Q: The target is CB1 cannabinoid receptor-interacting protein 1 from Daphnia, possibly just one domain of it: MGSFRLTLSLHKEPDNKPVFCKVDGQRFAQPRTVKFLADSKYRVDVNIRPAKTVRGIAVMEKSLEVTDNSSKLEDENASSYSAQFQLDNLQPSKKGQRESVSLHVKVNTFTTTLQIKIYKANSTQHCDWGTTVHSIEYECHTDQQNNSIKIVKDTFR

The starting binder is a nanobody: QVQLQESGGGLVQPGGSLRLSCAASGSISRIDEMGWYRQAPGKQREPVAISASTGHTNYAEPVKGRFTISRDNAQNKVYLQMNSLKPEDTAVYYCWLEDDDTNDISWGQGTQVTVSS

Predicted structure:
Amino acid sequence: MGSFRLTLSLHKEPDNKPVFCKVDGQRFAQPRTVKFLADSKYRVDVNIRPAKTVRGIAVMEKSLEVTDNSSKLEDENASSYSAQFQLDNLQPSKKGQRESVSLHVKVNTFTTTLQIKIYKANSTQHCDWGTTVHSIEYECHTDQQNNSIKIVKDTFR
Amino acid sequence: QVQLQESGGGLVQPGGSLRLSCAASGSISRIDEMGWYRQAPGKQREPVAISASTGHTNYAEPVKGRFTISRDNAQNKVYLQMNSLKPEDTAVYYCWLEDDDTNDISWGQGTQVTVSS
Repeated sequence: MGSFRLTLSLHKEPDNKPVFCKVDGQRFAQPRTVKFLADSKYRVDVNIRPAKTVRGIAVMEKSLEVTDNSSKLEDENASSYSAQFQLDNLQPSKKGQRESVSLHVKVNTFTTTLQIKIYKANSTQHCDWGTTVHSIEYECHTDQQNNSIKIVKDTFR
Repeated sequence: QVQLQESGGGLVQPGGSLRLSCAASGSISRIDEMGWYRQAPGKQREPVAISASTGHTNYAEPVKGRFTISRDNAQNKVYLQMNSLKPEDTAVYYCWLEDDDTNDISWGQGTQVTVSS
């Protein structure tokens, strides 16, 4: 049974600012809520150790163009990929609500769901500050019989 | 309509301390995050400290270890204890909150903190 660590980082383009989160505790399904600005472009970075080939990245079921950055790494036993996405046609989140965004990384079938809040396009000062999310680390186990991945722990950094 | 009123600003010597207070009043439904921003002359408004209703706190790097945020959820108040003040802490300090039920974000009018060298 293999194990690996998958680390996600999210940044808003073009200024390369990290995303921020709210600490909601037990009020919602997830204790932390990632903040997104409406009509903005984001980059997801995926780092995997030990190295694995990523065949695709999708956000909200939309397949993205993937860039393989693994040759830029000092550690030969790691891989790095990036992709850009935009939260097209999404309205700011409604009062007292949180929404979900699915993220799929095609190294077998890694799937995660982020709890999010979408801010109005002109609310940059509030969206782009708060608790910084440098990365989200996933400790993963592979089940080769089912070609599946089990996330055993996630940690916001 | 939520109104925020800061107090506790003033003139202090380097190394001194001040305690800022902020009281929220008006039509408050559910306060989630409260905190402090500051704006020095000629600079953009920058974050200082945030307190979530869960008790989680976050600080900007320049103030870590010197400033402490606290809040009184029953009275809808937030405080900023500022120790070991430096001239670079001179700014107008703004109280801020987010009402999660209305999605409204409210700002106070600010209180001046001056650290004279």

Where do they meet?

A: The target offers a basic cluster, K22, R27, R98 and K117, which faces binder D32 in CDR1 and E98 and D100 in CDR3. The rings of target H126 and W129 meet side chains from the binder's framework, CDR2 and CDR3. Numbering is sequential along each chain and follows no antibody scheme. None of these nanobodies has been made or assayed, so every structure and outcome is a prediction.

Q: What does N103Y do in CDR3?

A: Predicted binding is weaker than for the starting design. The asparagine hydrogen-bonds to target K117 and the backbone of target S93. A bulky ring may not fit there, but the mutant cannot be placed reliably, so its contacts are unknown.

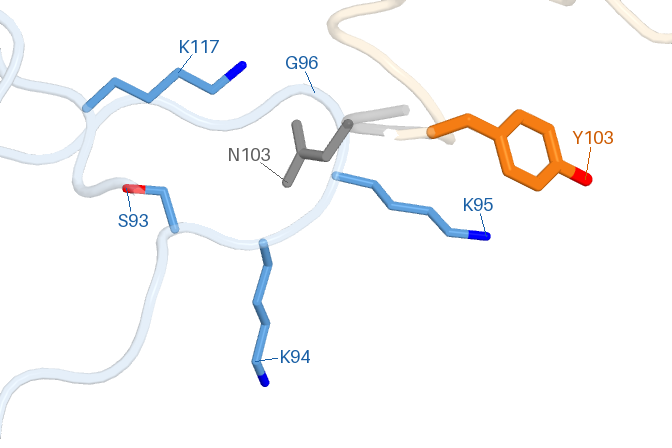
N103Y overlaid on the earlier pose near target S93 and K117, with the old side chain gray, the new one orange and target residues blue. Here and below, any dashes link polar atoms that lie close in one sampled model; the text goes by what most predictions agree on, which may be fewer bonds.

Q: And W96L, in the same loop?

A: Predicted affinity is higher, and this mutant becomes the current lead. Both side chains rest against target H126. With leucine, binder E33 gains a hydrogen bond to that histidine, and binder N58 settles against target W129 and G130. The smaller residue may let its neighbours seat more closely.

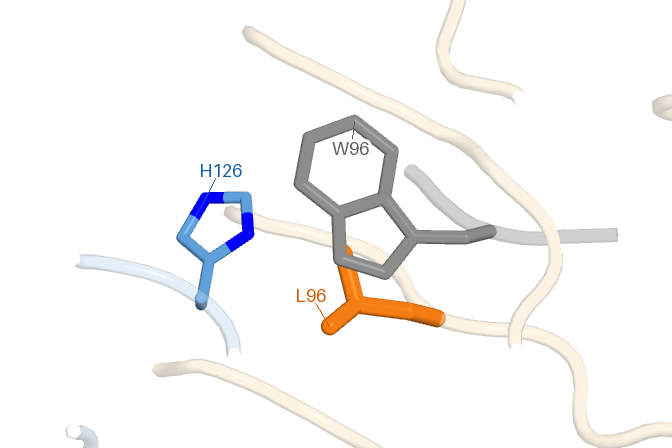
W96L beside target H126.

Q: What about Y59L in CDR2 with E98W in CDR3?

A: The pair is predicted to bind far worse, and no dependable pose emerges. Binder Y59 only grazes target W129, whereas E98 forms salt bridges with target K22 and K117 and hydrogen bonds with target Y119 and H126. Losing that carboxylate is the likelier cause, though neither mutation is tried alone.

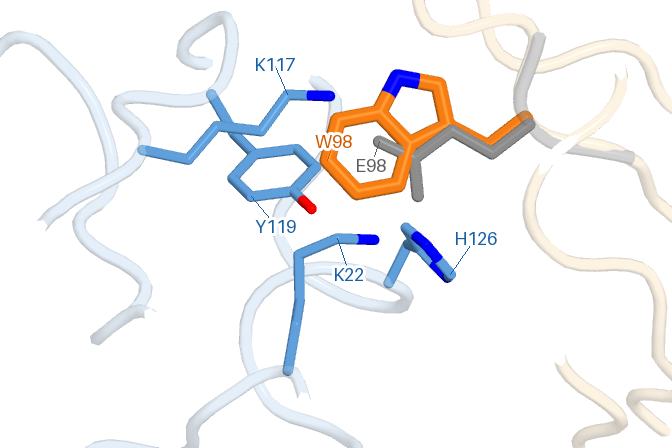
E98W overlaid on the earlier pose, with target K22, K117, Y119 and H126.

Q: Suppose E33G in CDR1 is combined with D100E in CDR3?

A: Predicted binding is much weaker. In the current lead, E33 pairs with target K22 and hydrogen-bonds to target H126, while D100 bridges to target R27 and R98. Glycine removes one acid and glutamate lengthens the other. Either could upset the charge pairing, but the mutant's placement is too uncertain to tell.

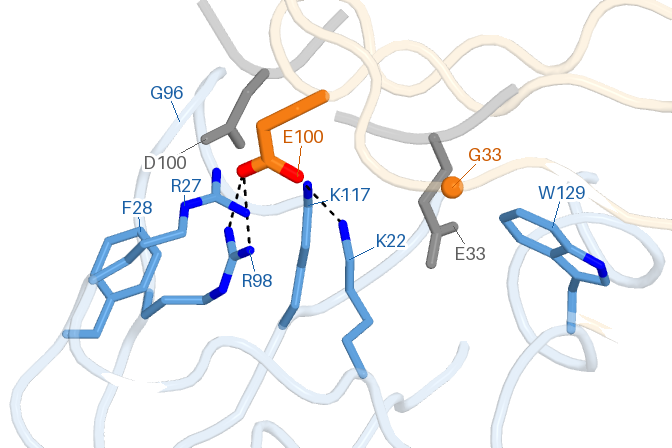
D100E and E33G among target K22, R27, R98 and K117.

Q: How does I105P in CDR3 fare?

A: It is inferior to the current lead by the score. Proline still touches target H126, as isoleucine does, but the binder shifts. Some new packing appears, while binder E33 loses its hydrogen bond to target H126 and binder P47 leaves target W129. Proline's constrained backbone may be what moves the binder.

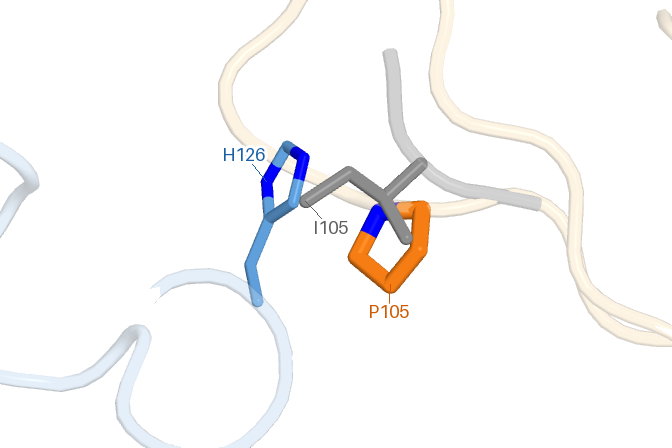
I105P near target H126, with the old binder overlaid on the new pose.

Q: What happens with two tyrosines in CDR2, A52Y and H56Y?

A: Predicted affinity is lower. Unlike alanine, Y52 reaches the target, lying against K22 and V23 and hydrogen-bonding to T131. Y56 keeps the histidine's contact with target V23 but not its bond to T131. The binder also moves, breaking the hydrogen bonds from its E33 and Y37 to target H126 and Q125, which may outweigh the local gains.

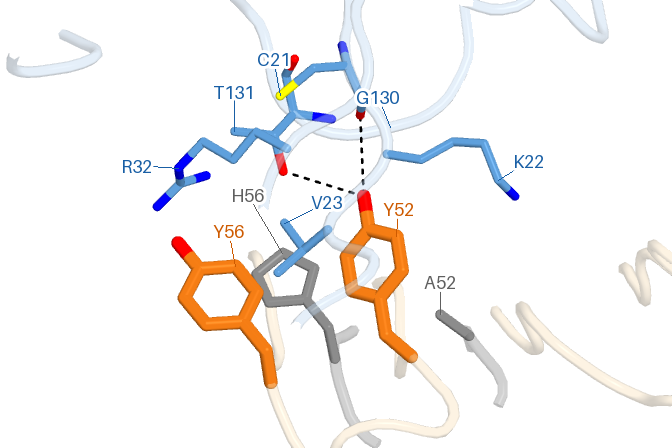
A52Y and H56Y beside target K22, V23 and T131.

Q: And T54P in CDR2 together with L96F?

A: This mutant is predicted to bind worse. T54 hydrogen-bonds to the backbone of target V23 and leans on target D24 and R27, while proline makes no lasting contact. F96 still meets target H126, but binder E33 loses its salt bridge to target K22. The effects of the two mutations cannot be separated.

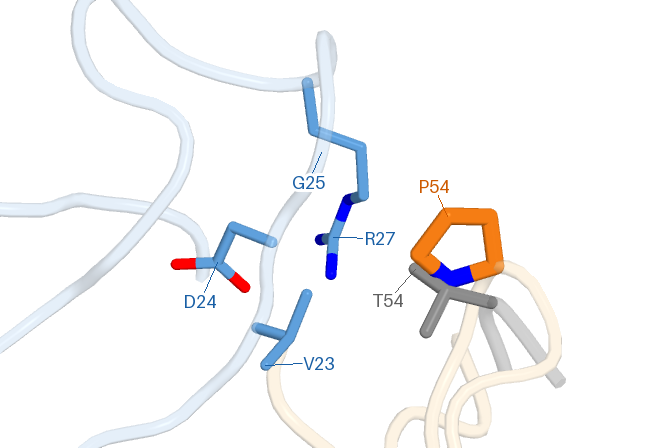
T54P near target V23, D24 and R27.

Q: What comes of N58V in CDR2 with D104E in CDR3?

A: Predicted binding is stronger, so both join W96L in the current lead. Valine keeps the asparagine's contacts with target W129 and G130 and adds T131. D104 only brushes target K120, and E104 has no steady partner. A nonpolar side chain beside the tryptophan ring is a plausible benefit, but neither mutation can be credited alone.

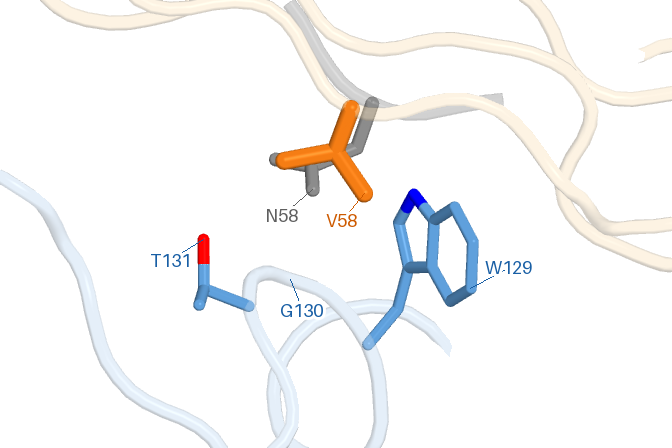
N58V against target W129, G130 and T131.

Q: What if L96W now restores the original tryptophan?

A: The reversion is inferior by the score. Either residue contacts target H126, but with tryptophan, binder V58 loses target T131 and binder I105 loses target Y119. This agrees with the earlier comparison and suggests that a large ring here hinders packing elsewhere.

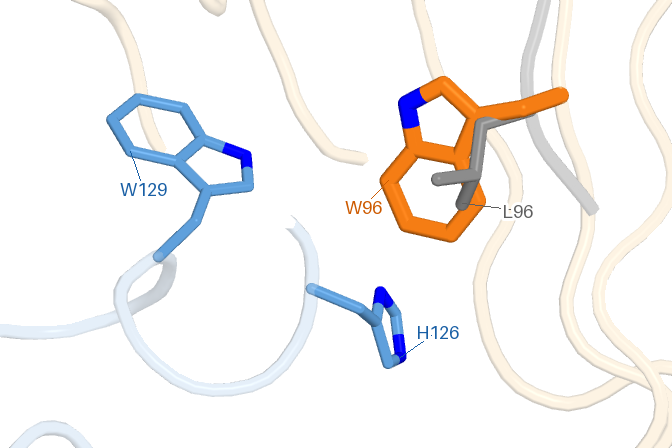
L96W beside target H126 and W129.

Q: How about I105Y?

A: Predicted affinity is far lower. Isoleucine sits against target Y119 and H126, while tyrosine spreads over target Q125, H126 and W129 and adds hydrogen bonds. However, binder E33 loses its links to target K22 and H126, and binder Y37 loses its bond to the backbone of target Q125. The ring seems to win its contacts at its neighbours' expense.

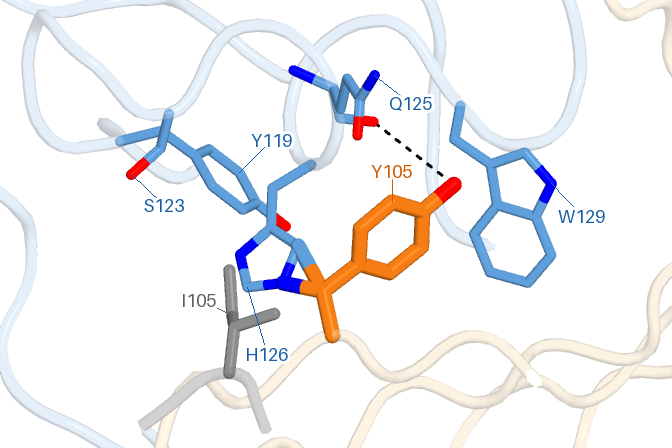
I105Y among target Y119, Q125, H126 and W129.

Q: And I105Y paired with L96R?

A: That mutant is also predicted to bind far worse than the current lead. R96 lies against target W129 instead of H126, and Y105 touches both. Binder D100 gains a salt bridge to target K22, but binder E33 loses its own, and binder D32 parts from target R27 and R98. A positive charge may suit this basic site poorly, although I105Y is very costly even without it.

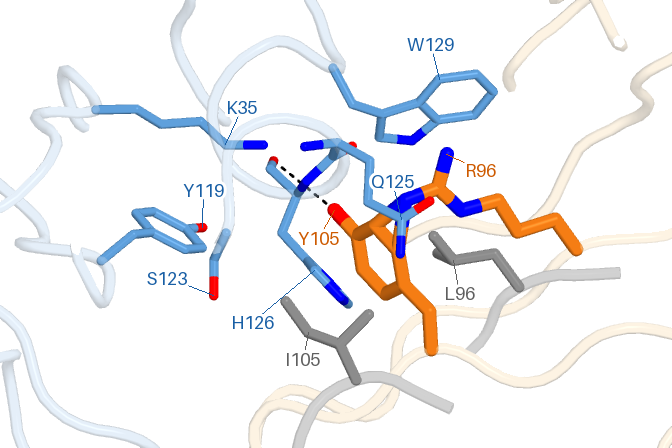
I105Y and L96R near target K35, H126 and W129.

Q: What do D32I in CDR1 and D101N in CDR3 do?

A: They make predicted binding much weaker. D32 forms salt bridges with target K22, R27 and R98, whereas isoleucine merely rests on K22. Binder T54 also loses its hold on target V23 and D24. Position 101 only skims the target before and after, so suspicion falls on D32I.

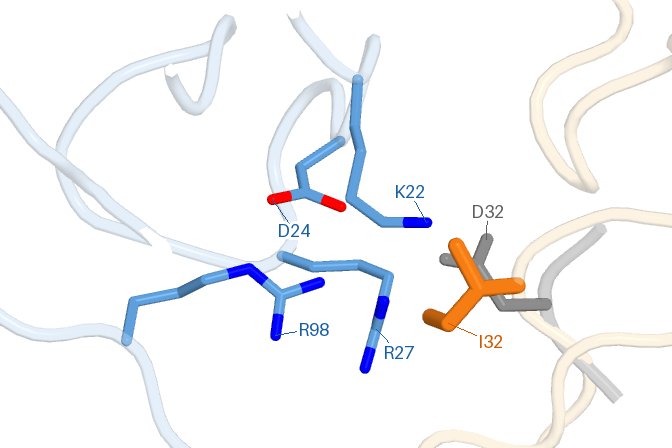
D32I among target K22, D24, R27 and R98.

Q: What about D32N alone?

A: Predicted affinity is again much lower. Asparagine has nearly the shape of aspartate and avoids repulsion from target D24, yet the salt bridges give way to glancing contacts, and binder T54 loses the same partners. A new bridge from binder D101 to target R27 does not compensate. The negative charge at 32 appears to be what matters.

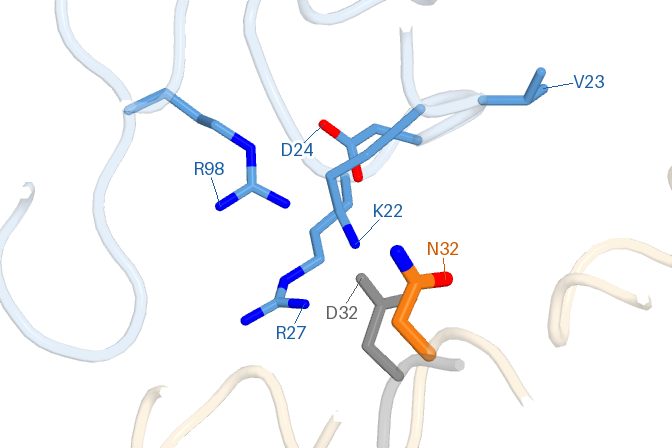
D32N with target K22, V23, D24, R27 and R98.

Q: How does T54W compare with the current lead?

A: It is predicted to bind worse. Tryptophan covers target V23, D24 and R27 but gives up threonine's hydrogen bond to the V23 backbone, and binder V58 slips off target T131. Proline lacks that bond too, so the small hydroxyl may be worth more than extra surface.

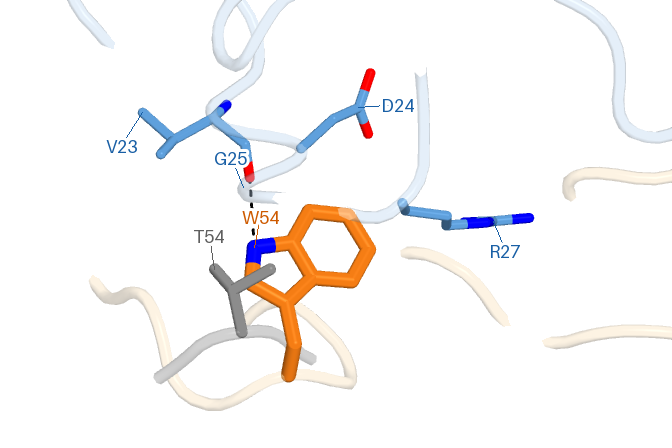
T54W beside target V23, D24 and R27.

Q: And D101Y?

A: Predicted binding is much stronger, and the mutation is added to the current lead. Aspartate hardly reaches target K95 and G96, whereas tyrosine lies against K95, and their backbones hydrogen-bond. Binder N103 trades its bond to target K117 for one to the backbone of target I118, binder E104 pairs with target K120, and binder R30 no longer sits near the like-charged target R27. A ring can pack well along lysine's hydrocarbon stem, which may help seat all of CDR3.

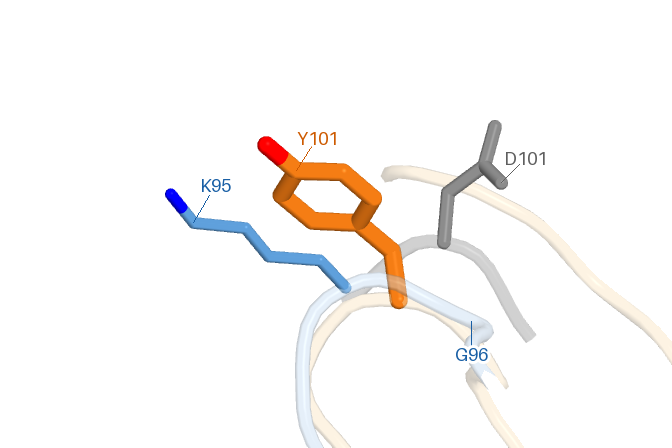
D101Y next to target K95 and G96.

Q: What does V58L change?

A: Predicted affinity is about the same, and the current lead keeps valine. Both residues contact target W129 and G130, and a few contacts come and go elsewhere. The position seems to accept either aliphatic side chain.

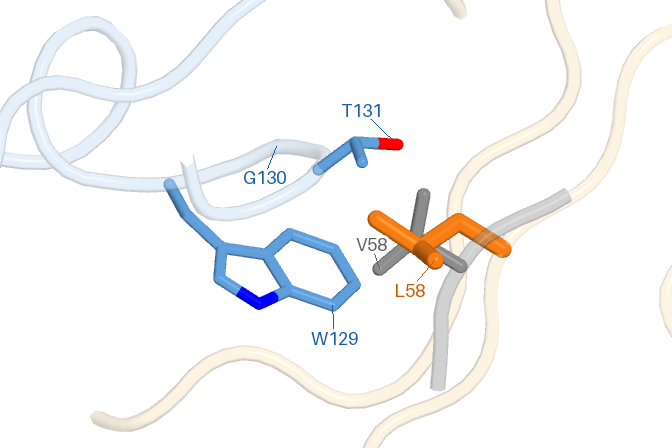
V58L beside target W129, G130 and T131.

Q: What about two serines, D100S and Y101S?

A: This mutant is far inferior by the score. S100 retains the backbone hydrogen bond with target G96 but loses aspartate's salt bridges to target R27, R98 and K117. S101 loses tyrosine's packing and backbone bond with target K95. Both losses probably contribute, in unknown shares.

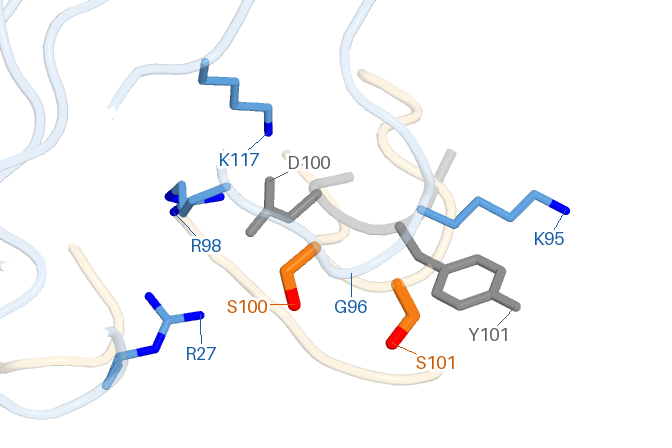
D100S and Y101S with target R27, K95, G96, R98 and K117.

Q: Which design comes out best overall?

A: The one carrying N58V, W96L, D101Y and D104E, which is predicted to bind far better than the start and has a confidently modelled interface. Its sequence is: QVQLQESGGGLVQPGGSLRLSCAASGSISRIDEMGWYRQAPGKQREPVAISASTGHTVYAEPVKGRFTISRDNAQNKVYLQMNSLKPEDTAVYYCLLEDDYTNEISWGQGTQVTVSS

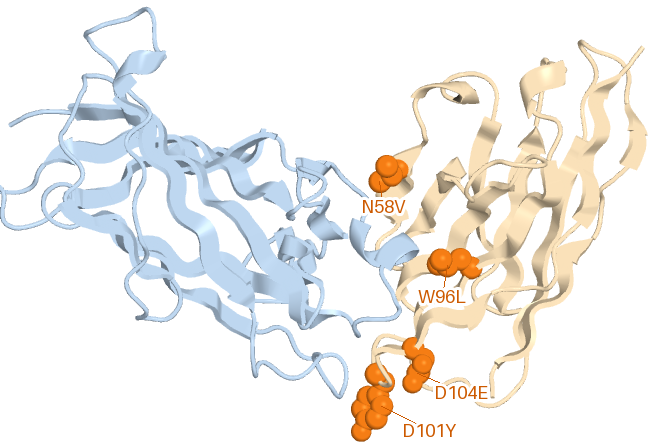
The final complex, with the target pale blue, the binder pale orange and side chains that differ from the start as orange spheres.

Q: So what does this target want from a binder?

A: The predictions favor acids facing target K22, R27, R98 and K117. The evidence is clearest for binder D32, while E33, E98 and D100 are supported by their contacts and by double mutants. Around target H126, they favor the aliphatic binder residues L96 and I105. They also favor tyrosine at 101 against target K95, threonine at 54 for its bond to the target backbone, and valine or leucine at 58 beside target W129.

They disfavor neutralizing those acids, proline at 105, and large rings at 54, 96, 103 or 105. A bigger side chain often gains contacts of its own while displacing others, so each mutation is best judged across the whole interface.